# Editing a minibinder against small ubiquitin-related modifier

The target was small ubiquitin-related modifier, from Lophotrochozoa.

Target sequence: MTDKETKDVKPNTDHVNLRVSNQDGSSVTFKIKKHASLKKLMNAYCAREGIDMNAVKFRFDGVPLNPEDTAADLNMEDDDTIDVFQNQTGGGLVEAC

Starting binder sequence: SFRELLERADRRFAAIVEILEEFSKDDDMTEFVMQMVAPIEAYARGKLSFRRALEKLREIVKEEIKEVKNERNRRKLERILRLVERLLAEEQ

Predicted starting complex, target first:
Amino acid sequence: MTDKETKDVKPNTDHVNLRVSNQDGSSVTFKIKKHASLKKLMNAYCAREGIDMNAVKFRFDGVPLNPEDTAADLNMEDDDTIDVFQNQTGGGLVEAC
Amino acid sequence: SFRELLERADRRFAAIVEILEEFSKDDDMTEFVMQMVAPIEAYARGKLSFRRALEKLREIVKEEIKEVKNERNRRKLERILRLVERLLAEEQ
């Protein structure tokens, strides 16, 4: 029929599909090699959303993600979710006078 | 999917998106495709101007050309670069 959206997904131990989900419940899925740094995934997400990477934090299972981490380092599996949170720029008060 | 990307993005990206779909069948090009799709989606979502999206695509392709080992992939990358540069020239 016309059911070819998710093409021929072969059992591929080299790649993982990761869902990146924000606080609003929106998500987007990225396919990446397990041993590739997550930096490219983080950059792609921010570029897609039009946000500055410094404005957000990424977490997996509550653990902060660093750009140098890989899916393999964190034992991520297919369809796992990375959570994105806005940085809280707490109201620093200018002390003065 | 690439079909959804084409429907939401400008028709001027069509030739580039078709080549990206070809690259998506190569597991070694997965990250490159991810990087290229993001600016196109940003444009489609109103987060980036057409020119800015093209400038990002040009940067990504130029970097990938430096690292490509496969001559067939190099030719496809050079084809994308020519398409991007032509579109940028038309925007001037």

Every structure here, and every verdict on whether an edit strengthened, weakened or preserved binding, was computed rather than measured.

## Round 1: Ala38Gly/Ala42Gly

The Ala38Gly/Ala42Gly variant's predicted grip on the target was far tighter than that of the starting binder, which could not be placed on the target with confidence. Both positions lie in the binder's third helix. Gly38 made a backbone-to-backbone hydrogen bond with target Arg48, while Gly42 grazed target Ala47 and Arg48.

Trimming this face may have let the helix settle closer, though neither edit was tested alone. The variant became the working design.

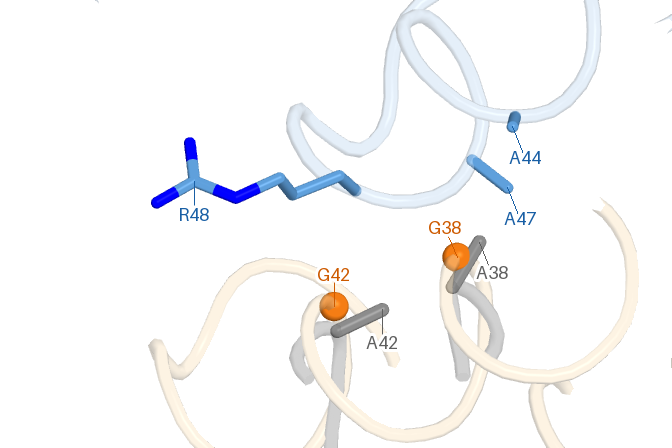
Ala38Gly/Ala42Gly beside target Ala44, Ala47 and Arg48, with old side chains in gray, new ones in orange and target residues in blue. In every panel, a dashed line is a polar contact in that particular model; only those that persist from model to model count as bonds in the text.

## Round 2: Arg45His

For Arg45His, the model expected binding to fall sharply. Binder Arg45, in the third helix, had formed a salt bridge with target Glu49. Despite their like charges, it also lay against target Arg48 and hydrogen-bonded to its backbone.

Histidine kept only a glancing contact with Arg48. Shorter and mostly uncharged, it probably could not reach or satisfy the same partners. The working design kept its arginine.

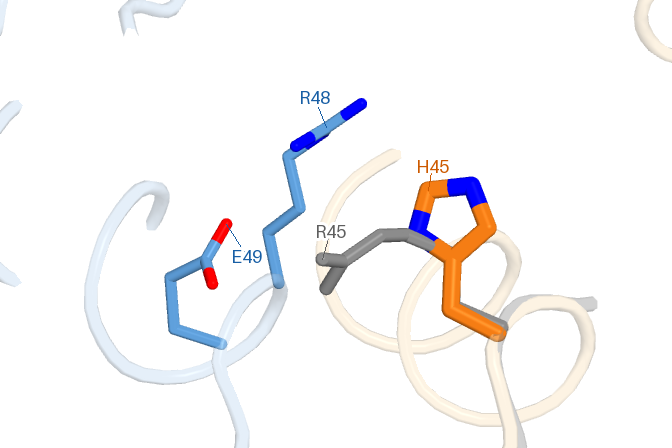
Arg45His beside target Arg48 and Glu49.

## Round 3: Asp28Val

The Asp28Val mutant was predicted to bind far less avidly than the working design. Binder Asp28, in the loop before the third helix, had made a salt bridge with target Lys33. With valine there, the model found no reliable binding arrangement.

Valine cannot pair with lysine's charge, and its branched side chain may also have disturbed the loop. The edit was dropped.

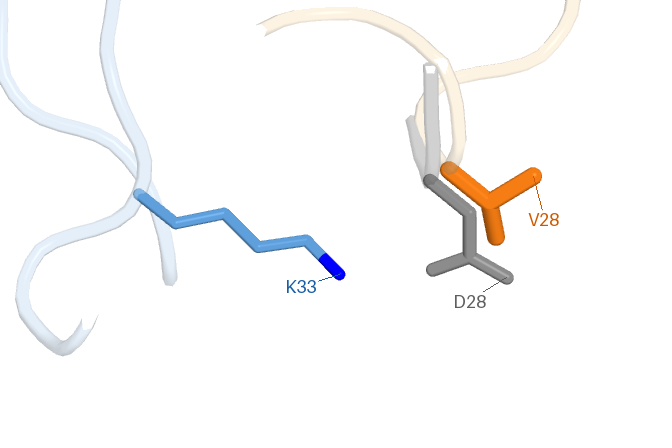
Asp28Val near target Lys33, with the variant laid onto the earlier design's pose.

## Round 4: Gly42Trp/Lys47Asp

For the binder carrying Gly42Trp/Lys47Asp, the modelled association was heavily disfavored relative to the working design. Binder Gly42 had sat just within reach of target Ala47 and Arg48, and binder Lys47, in the following loop, had rested against target Glu49. The variant could not be confidently docked.

Tryptophan may have been too large for the gap, and aspartate may have repelled Glu49. Either could account for the loss, and neither was kept.

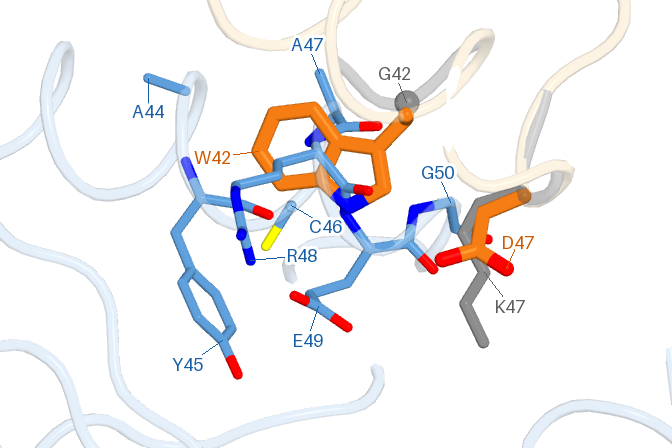
Gly42Trp/Lys47Asp overlaid on the earlier design's pose, alongside the target stretch from Ala44 to Gly50.

## Round 5: Pro39Ala

The Pro39Ala variant's computed grip was far tighter than before. Binder Pro39, in the third helix, had pressed against target Ala47, which alanine only brushed. The gains appeared elsewhere: binder Met34 now met target Ala44, and binder Glu67, in the fourth helix, formed a salt bridge with target Lys40.

Proline interrupts a helix's backbone hydrogen bonding, so removing it plausibly improved how the whole helix sat. Ala39 joined the working design.

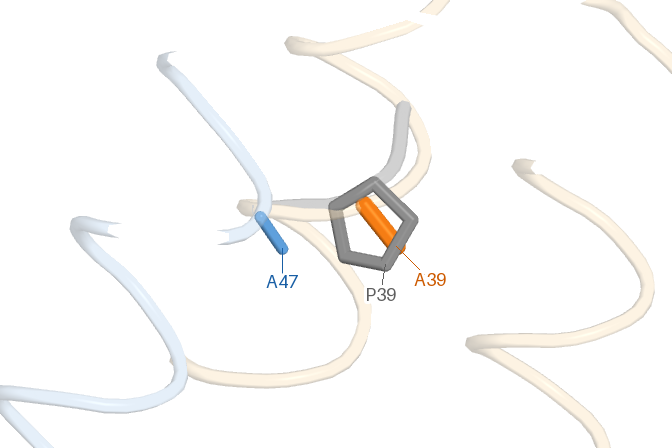
Pro39Ala beside target Ala47.

## Round 6: Gln35Lys/Glu41Thr

For Gln35Lys/Glu41Thr, the model expected binding to fall steeply. In the binder's third helix, Gln35 had lain against target Lys40 and Asn43, hydrogen-bonding to the latter. Binder Glu41 had packed against target Arg48 and formed a salt bridge with it. No dependable complex emerged for the variant.

Adding a positive charge near a lysine while removing a negative one near an arginine probably suited this basic surface poorly. Both edits were discarded.

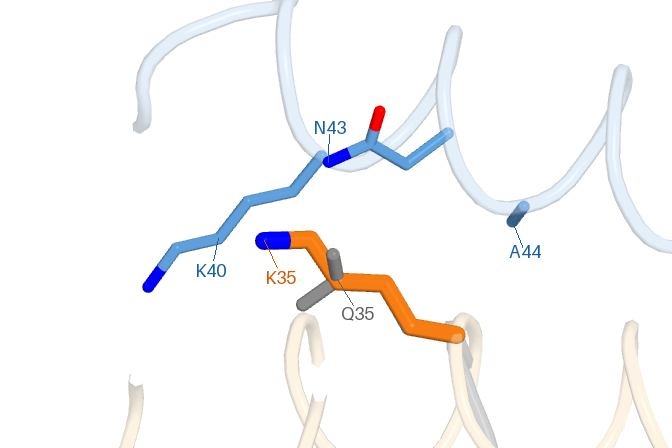
Gln35Lys near target Lys40, Asn43 and Ala44, superimposed on the earlier design's pose.

## Round 7: Thr30Arg

The Thr30Arg mutant was expected to bind more avidly than the working design. Binder Thr30, near the start of the third helix, had touched and hydrogen-bonded to target His15. Arginine preserved both interactions and extended to target Lys31 and Ile32.

Nearby, binder Asp27 gained a hydrogen bond to His15, plus packing and a salt bridge with target Lys33, while binder Glu31 lost its packing against that lysine. The wider coverage of the target's strands apparently outweighed placing arginine near the positive Lys31. Arg30 was carried forward.

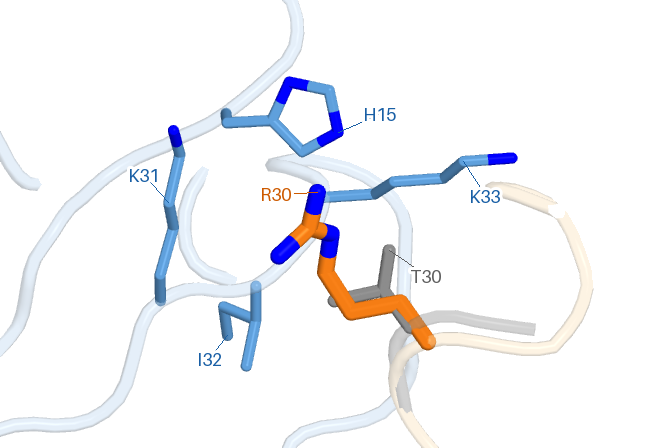
Thr30Arg among target His15, Lys31, Ile32 and Lys33.

## Round 8: Glu41Asp/Glu67Tyr

With Glu41Asp/Glu67Tyr, the predicted association was disfavored relative to the working design. The shorter binder Asp41 retained the salt bridge to target Arg48 but no longer packed against it. Binder Tyr67 made no lasting target contact, giving up glutamate's salt bridge to target Lys40. Binder Glu64 also lost its bridge to Lys40, and binder Asp27 its packing against target Lys33.

Depriving Lys40 of acidic partners was a likely cost, although the edits' effects could not be separated. Neither was adopted.

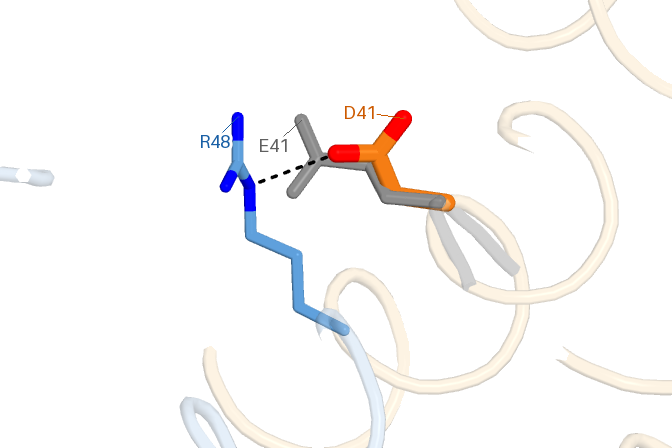
Glu41Asp beside target Arg48.

## Round 9: Arg45His

Made on the updated working design, the Arg45His variant had a looser predicted grip. Histidine again only skimmed target Arg48, losing arginine's hydrogen bond to that residue's backbone and the salt bridge to target Glu49. Binder Glu31 regained its packing against target Lys33, but this apparently did not compensate. Arg45 stayed.

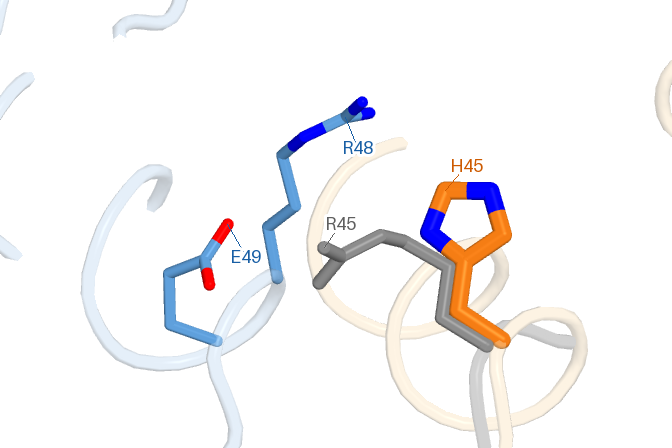
Arg45His with target Arg48 and Glu49.

## Round 10: Ala39Leu/Lys47Phe

For Ala39Leu/Lys47Phe, the model expected a large fall in binding. Locally, both side chains made more contact: binder Leu39 packed against target Ala47, which alanine had grazed, and binder Phe47 reached target Gly50 as well as lysine's old neighbor, Glu49.

However, binder Leu48 lost its contact with Gly50, and binder Glu67 lost its salt bridge to target Lys40. The extra bulk may have shifted the binder out of a better fit. The working design was unchanged.

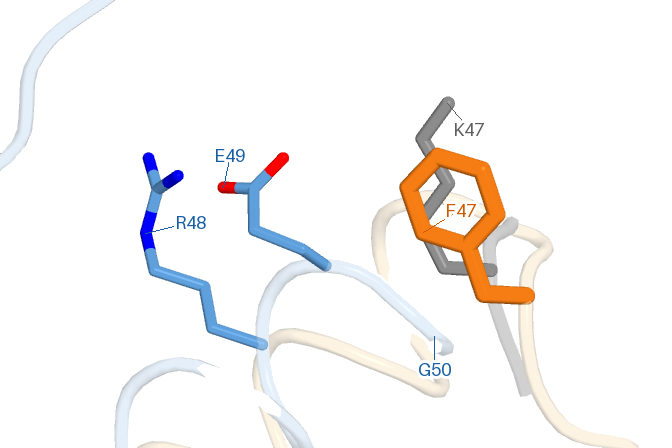
Lys47Phe beside target Arg48, Glu49 and Gly50.

## Round 11: Asp27Pro

The Asp27Pro mutant was predicted to bind much less avidly than the working design. From its loop, binder Asp27 had hydrogen-bonded to target His15 and engaged target Lys33 through both packing and a salt bridge. Proline left only a faint contact with Lys33.

Proline's ring offers neither a charge nor a hydrogen-bonding group, which probably explains much of the loss, and its rigidity may have contributed. Asp27 was retained.

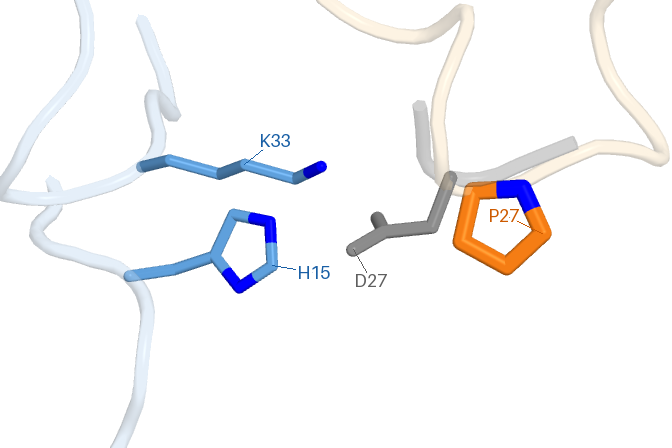
Asp27Pro beside target His15 and Lys33.

## Round 12: Ala15Pro/Gly38Ala

For the binder carrying Ala15Pro/Gly38Ala, the computed association was favored over the working design. Binder position 15, in the second helix, had no stable target contact before or after. Restoring alanine at binder position 38 exchanged glycine's backbone hydrogen bond with target Arg48 for packing against target Ala44.

Elsewhere, binder Glu31 gained packing against target Lys33, while binder Asp27 lost its salt bridge there. Binder Gln35 and Glu41 lost packing against target Asn43 and Arg48, respectively. A methyl group may fit well against Ala44, but these mixed changes do not clearly explain the gain, and a contribution from Pro15 cannot be excluded. Both edits entered the working design.

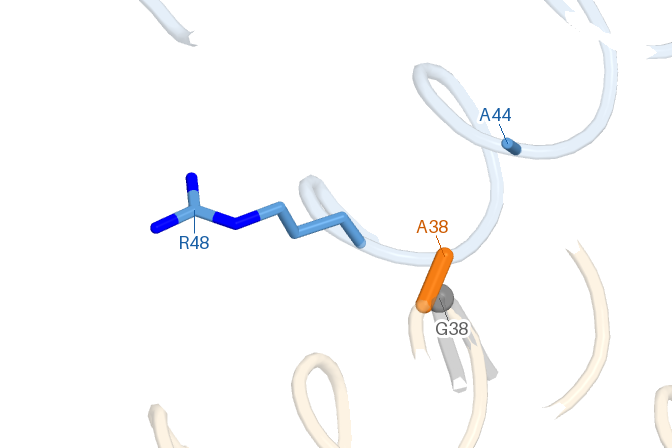
Gly38Ala beside target Ala44 and Arg48.

## Round 13: Glu21Ile/Ala44Met

The Glu21Ile/Ala44Met variant's modelled grip was about as tight as before. Binder positions 21 and 44, in the second and third helices, made no persistent target contact with either the old or the new side chains.

Target Lys33 gained a backbone hydrogen bond with binder Asp27 and a salt bridge with binder Glu31, and binder Gln35 again packed against target Asn43. These additions brought no clear predicted benefit, and the edits were left behind.

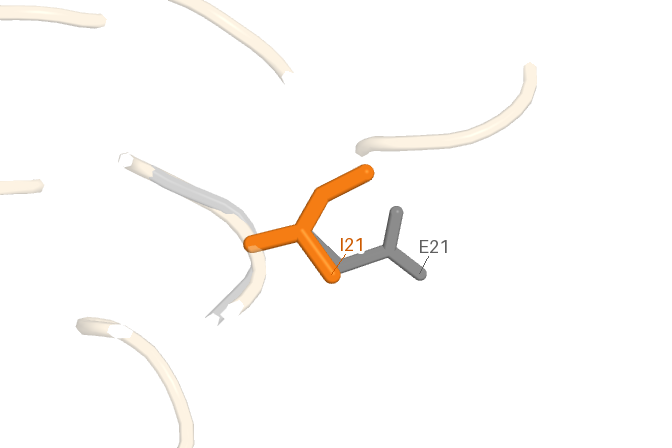
Glu21Ile, with no target residue close enough to be drawn.

## Round 14: Val33Ile/Met34Ile

For Val33Ile/Met34Ile, the model expected binding to hold roughly steady. In the binder's third helix, position 33 had no consistent target contact as valine or isoleucine. Binder Met34 had spread across target Phe30, Ile32, Lys40, Leu41 and Ala44, whereas Ile34 packed only against Phe30. Binder Arg30 gained a hydrogen bond to the backbone of target Lys31.

The result suggests that this largely hydrophobic patch tolerated a shorter nonpolar side chain. The working design remained as it was.

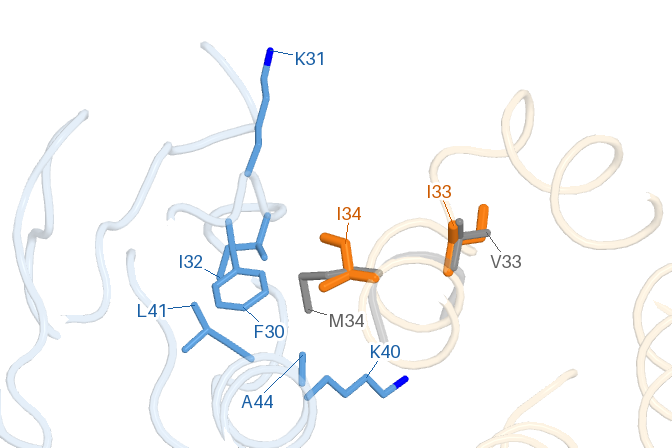
Val33Ile/Met34Ile near target Phe30, Lys31, Ile32, Lys40, Leu41 and Ala44.

## Round 15: Gln35Arg/Ala38Arg

The Gln35Arg/Ala38Arg mutant was expected to bind far less avidly than the working design. Binder Gln35 had rested on target Lys40 and hydrogen-bonded to target Asn43, while binder Ala38 had fitted against target Ala44. With both arginines present, the binder's placement became uncertain.

Long, positive side chains probably brought both crowding and repulsion to a surface flanked by target Lys40 and Arg48. Neither edit was kept.

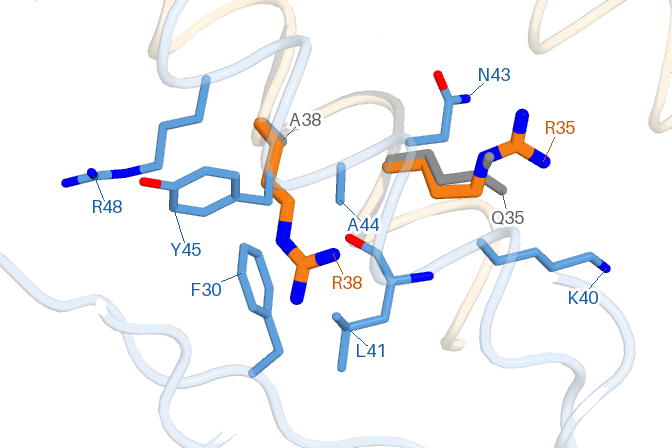
Gln35Arg/Ala38Arg laid onto the earlier design's pose, near target residues including Phe30, Lys40, Asn43, Ala44 and Arg48.

## Round 16: Gln35Arg/Glu67Ile

With Gln35Arg/Glu67Ile, the predicted association was strongly disfavored relative to the working design. The edits replaced the binder's hydrogen-bonding partner for target Asn43 and a salt-bridge partner for target Lys40, and the model again found no convincing pose.

Both changes made the surroundings of Lys40 less welcoming to a positive charge, a plausible cause of the loss. Position 35 was never edited alone, so its share remained uncertain. The pair was dropped.

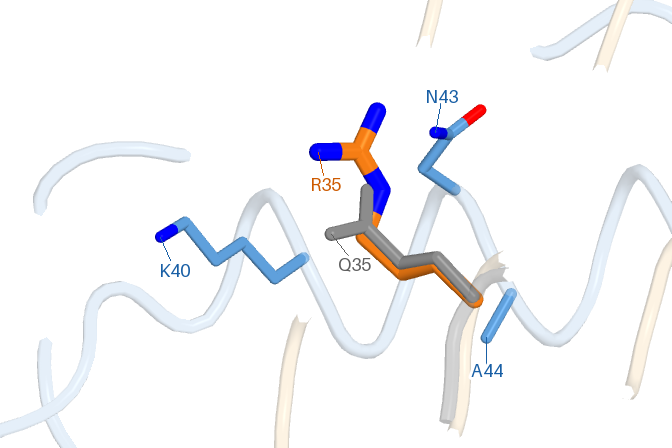
Gln35Arg overlaid on the earlier design's pose, beside target Lys40, Asn43 and Ala44.

## Round 17: Met34Ile/Lys56Ile

The Met34Ile/Lys56Ile variant's predicted grip was tighter than before. Binder Ile34 again narrowed methionine's broad contacts to target Phe30. In the binder's fourth helix, Lys56 had grazed target Asn43, and Ile56 instead brushed target Ala47.

Binder Arg30 gained a hydrogen bond to the backbone of target Lys31. Target Lys33 acquired a backbone hydrogen bond with binder Asp27 and switched salt-bridge partners from binder Asp28 to Glu31.

Since Met34Ile had been roughly neutral alongside Val33Ile, removing a positive charge near this basic surface may have made the difference, but Lys56Ile was not tested alone. Both edits were kept.

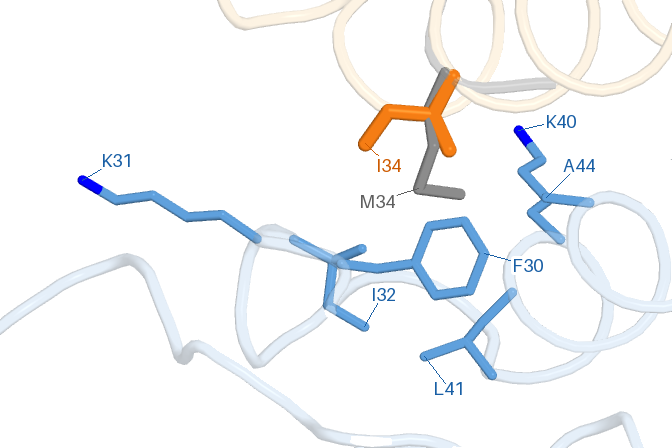
Met34Ile among target Phe30, Lys31, Ile32, Lys40, Leu41 and Ala44.

## The resulting design

The best design overall carried Ala15Pro/Thr30Arg/Met34Ile/Pro39Ala/Ala42Gly/Lys56Ile, with position 38 back at its original alanine. It had a confidently modelled interface and was predicted to bind far better than the starting binder.

Final binder sequence: SFRELLERADRRFAPIVEILEEFSKDDDMREFVIQMVAAIEGYARGKLSFRRALEILREIVKEEIKEVKNERNRRKLERILRLVERLLAEEQ

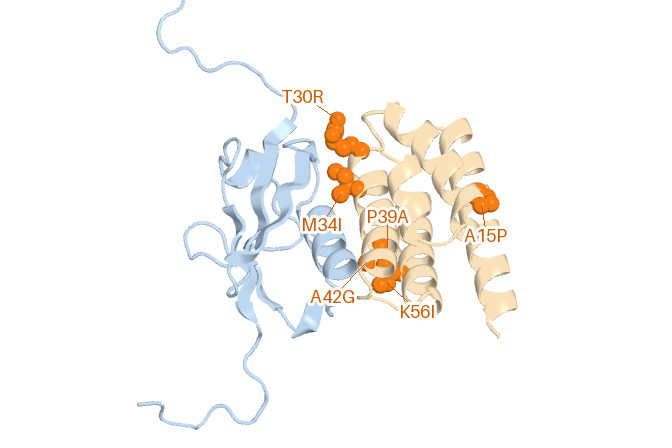
The whole final complex, with the target in pale blue, the binder in pale orange and side chains that differ from the start as orange spheres.

## What this target wants from a binder

The predictions favored an interface carried by the binder's third helix and its flanking loops, with acidic side chains facing the target's basic ones. Binder Asp27 and Glu31 engaged target Lys33, as Asp28 had earlier. Binder Glu41 paired with target Arg48, and the fourth helix supplied Glu64 and Glu67 for target Lys40.

Arginine was favored toward either end of the third helix: binder Arg30 reached target His15, Lys31 and Ile32, and binder Arg45 reached target Glu49 and the backbone of Arg48. Just beyond, binder Lys47 and Leu48 rested on target Glu49 and Gly50. In the middle, the favored designs had hydrophobic isoleucine or methionine at binder position 34 against target Phe30, neutral Gln35 hydrogen-bonding to target Asn43, and small residues at binder positions 38, 39 and 42, opposite the target helix bearing Ala44 and Ala47.

Single edits argued against proline at binder positions 27 and 39, valine at 28 and histidine at 45. With the weaker attribution that paired edits allow, the predictions also favored avoiding bulk at binder positions 38, 39 and 42, positive charge at 35, and the loss of acidic partners for target Lys40 and Arg48.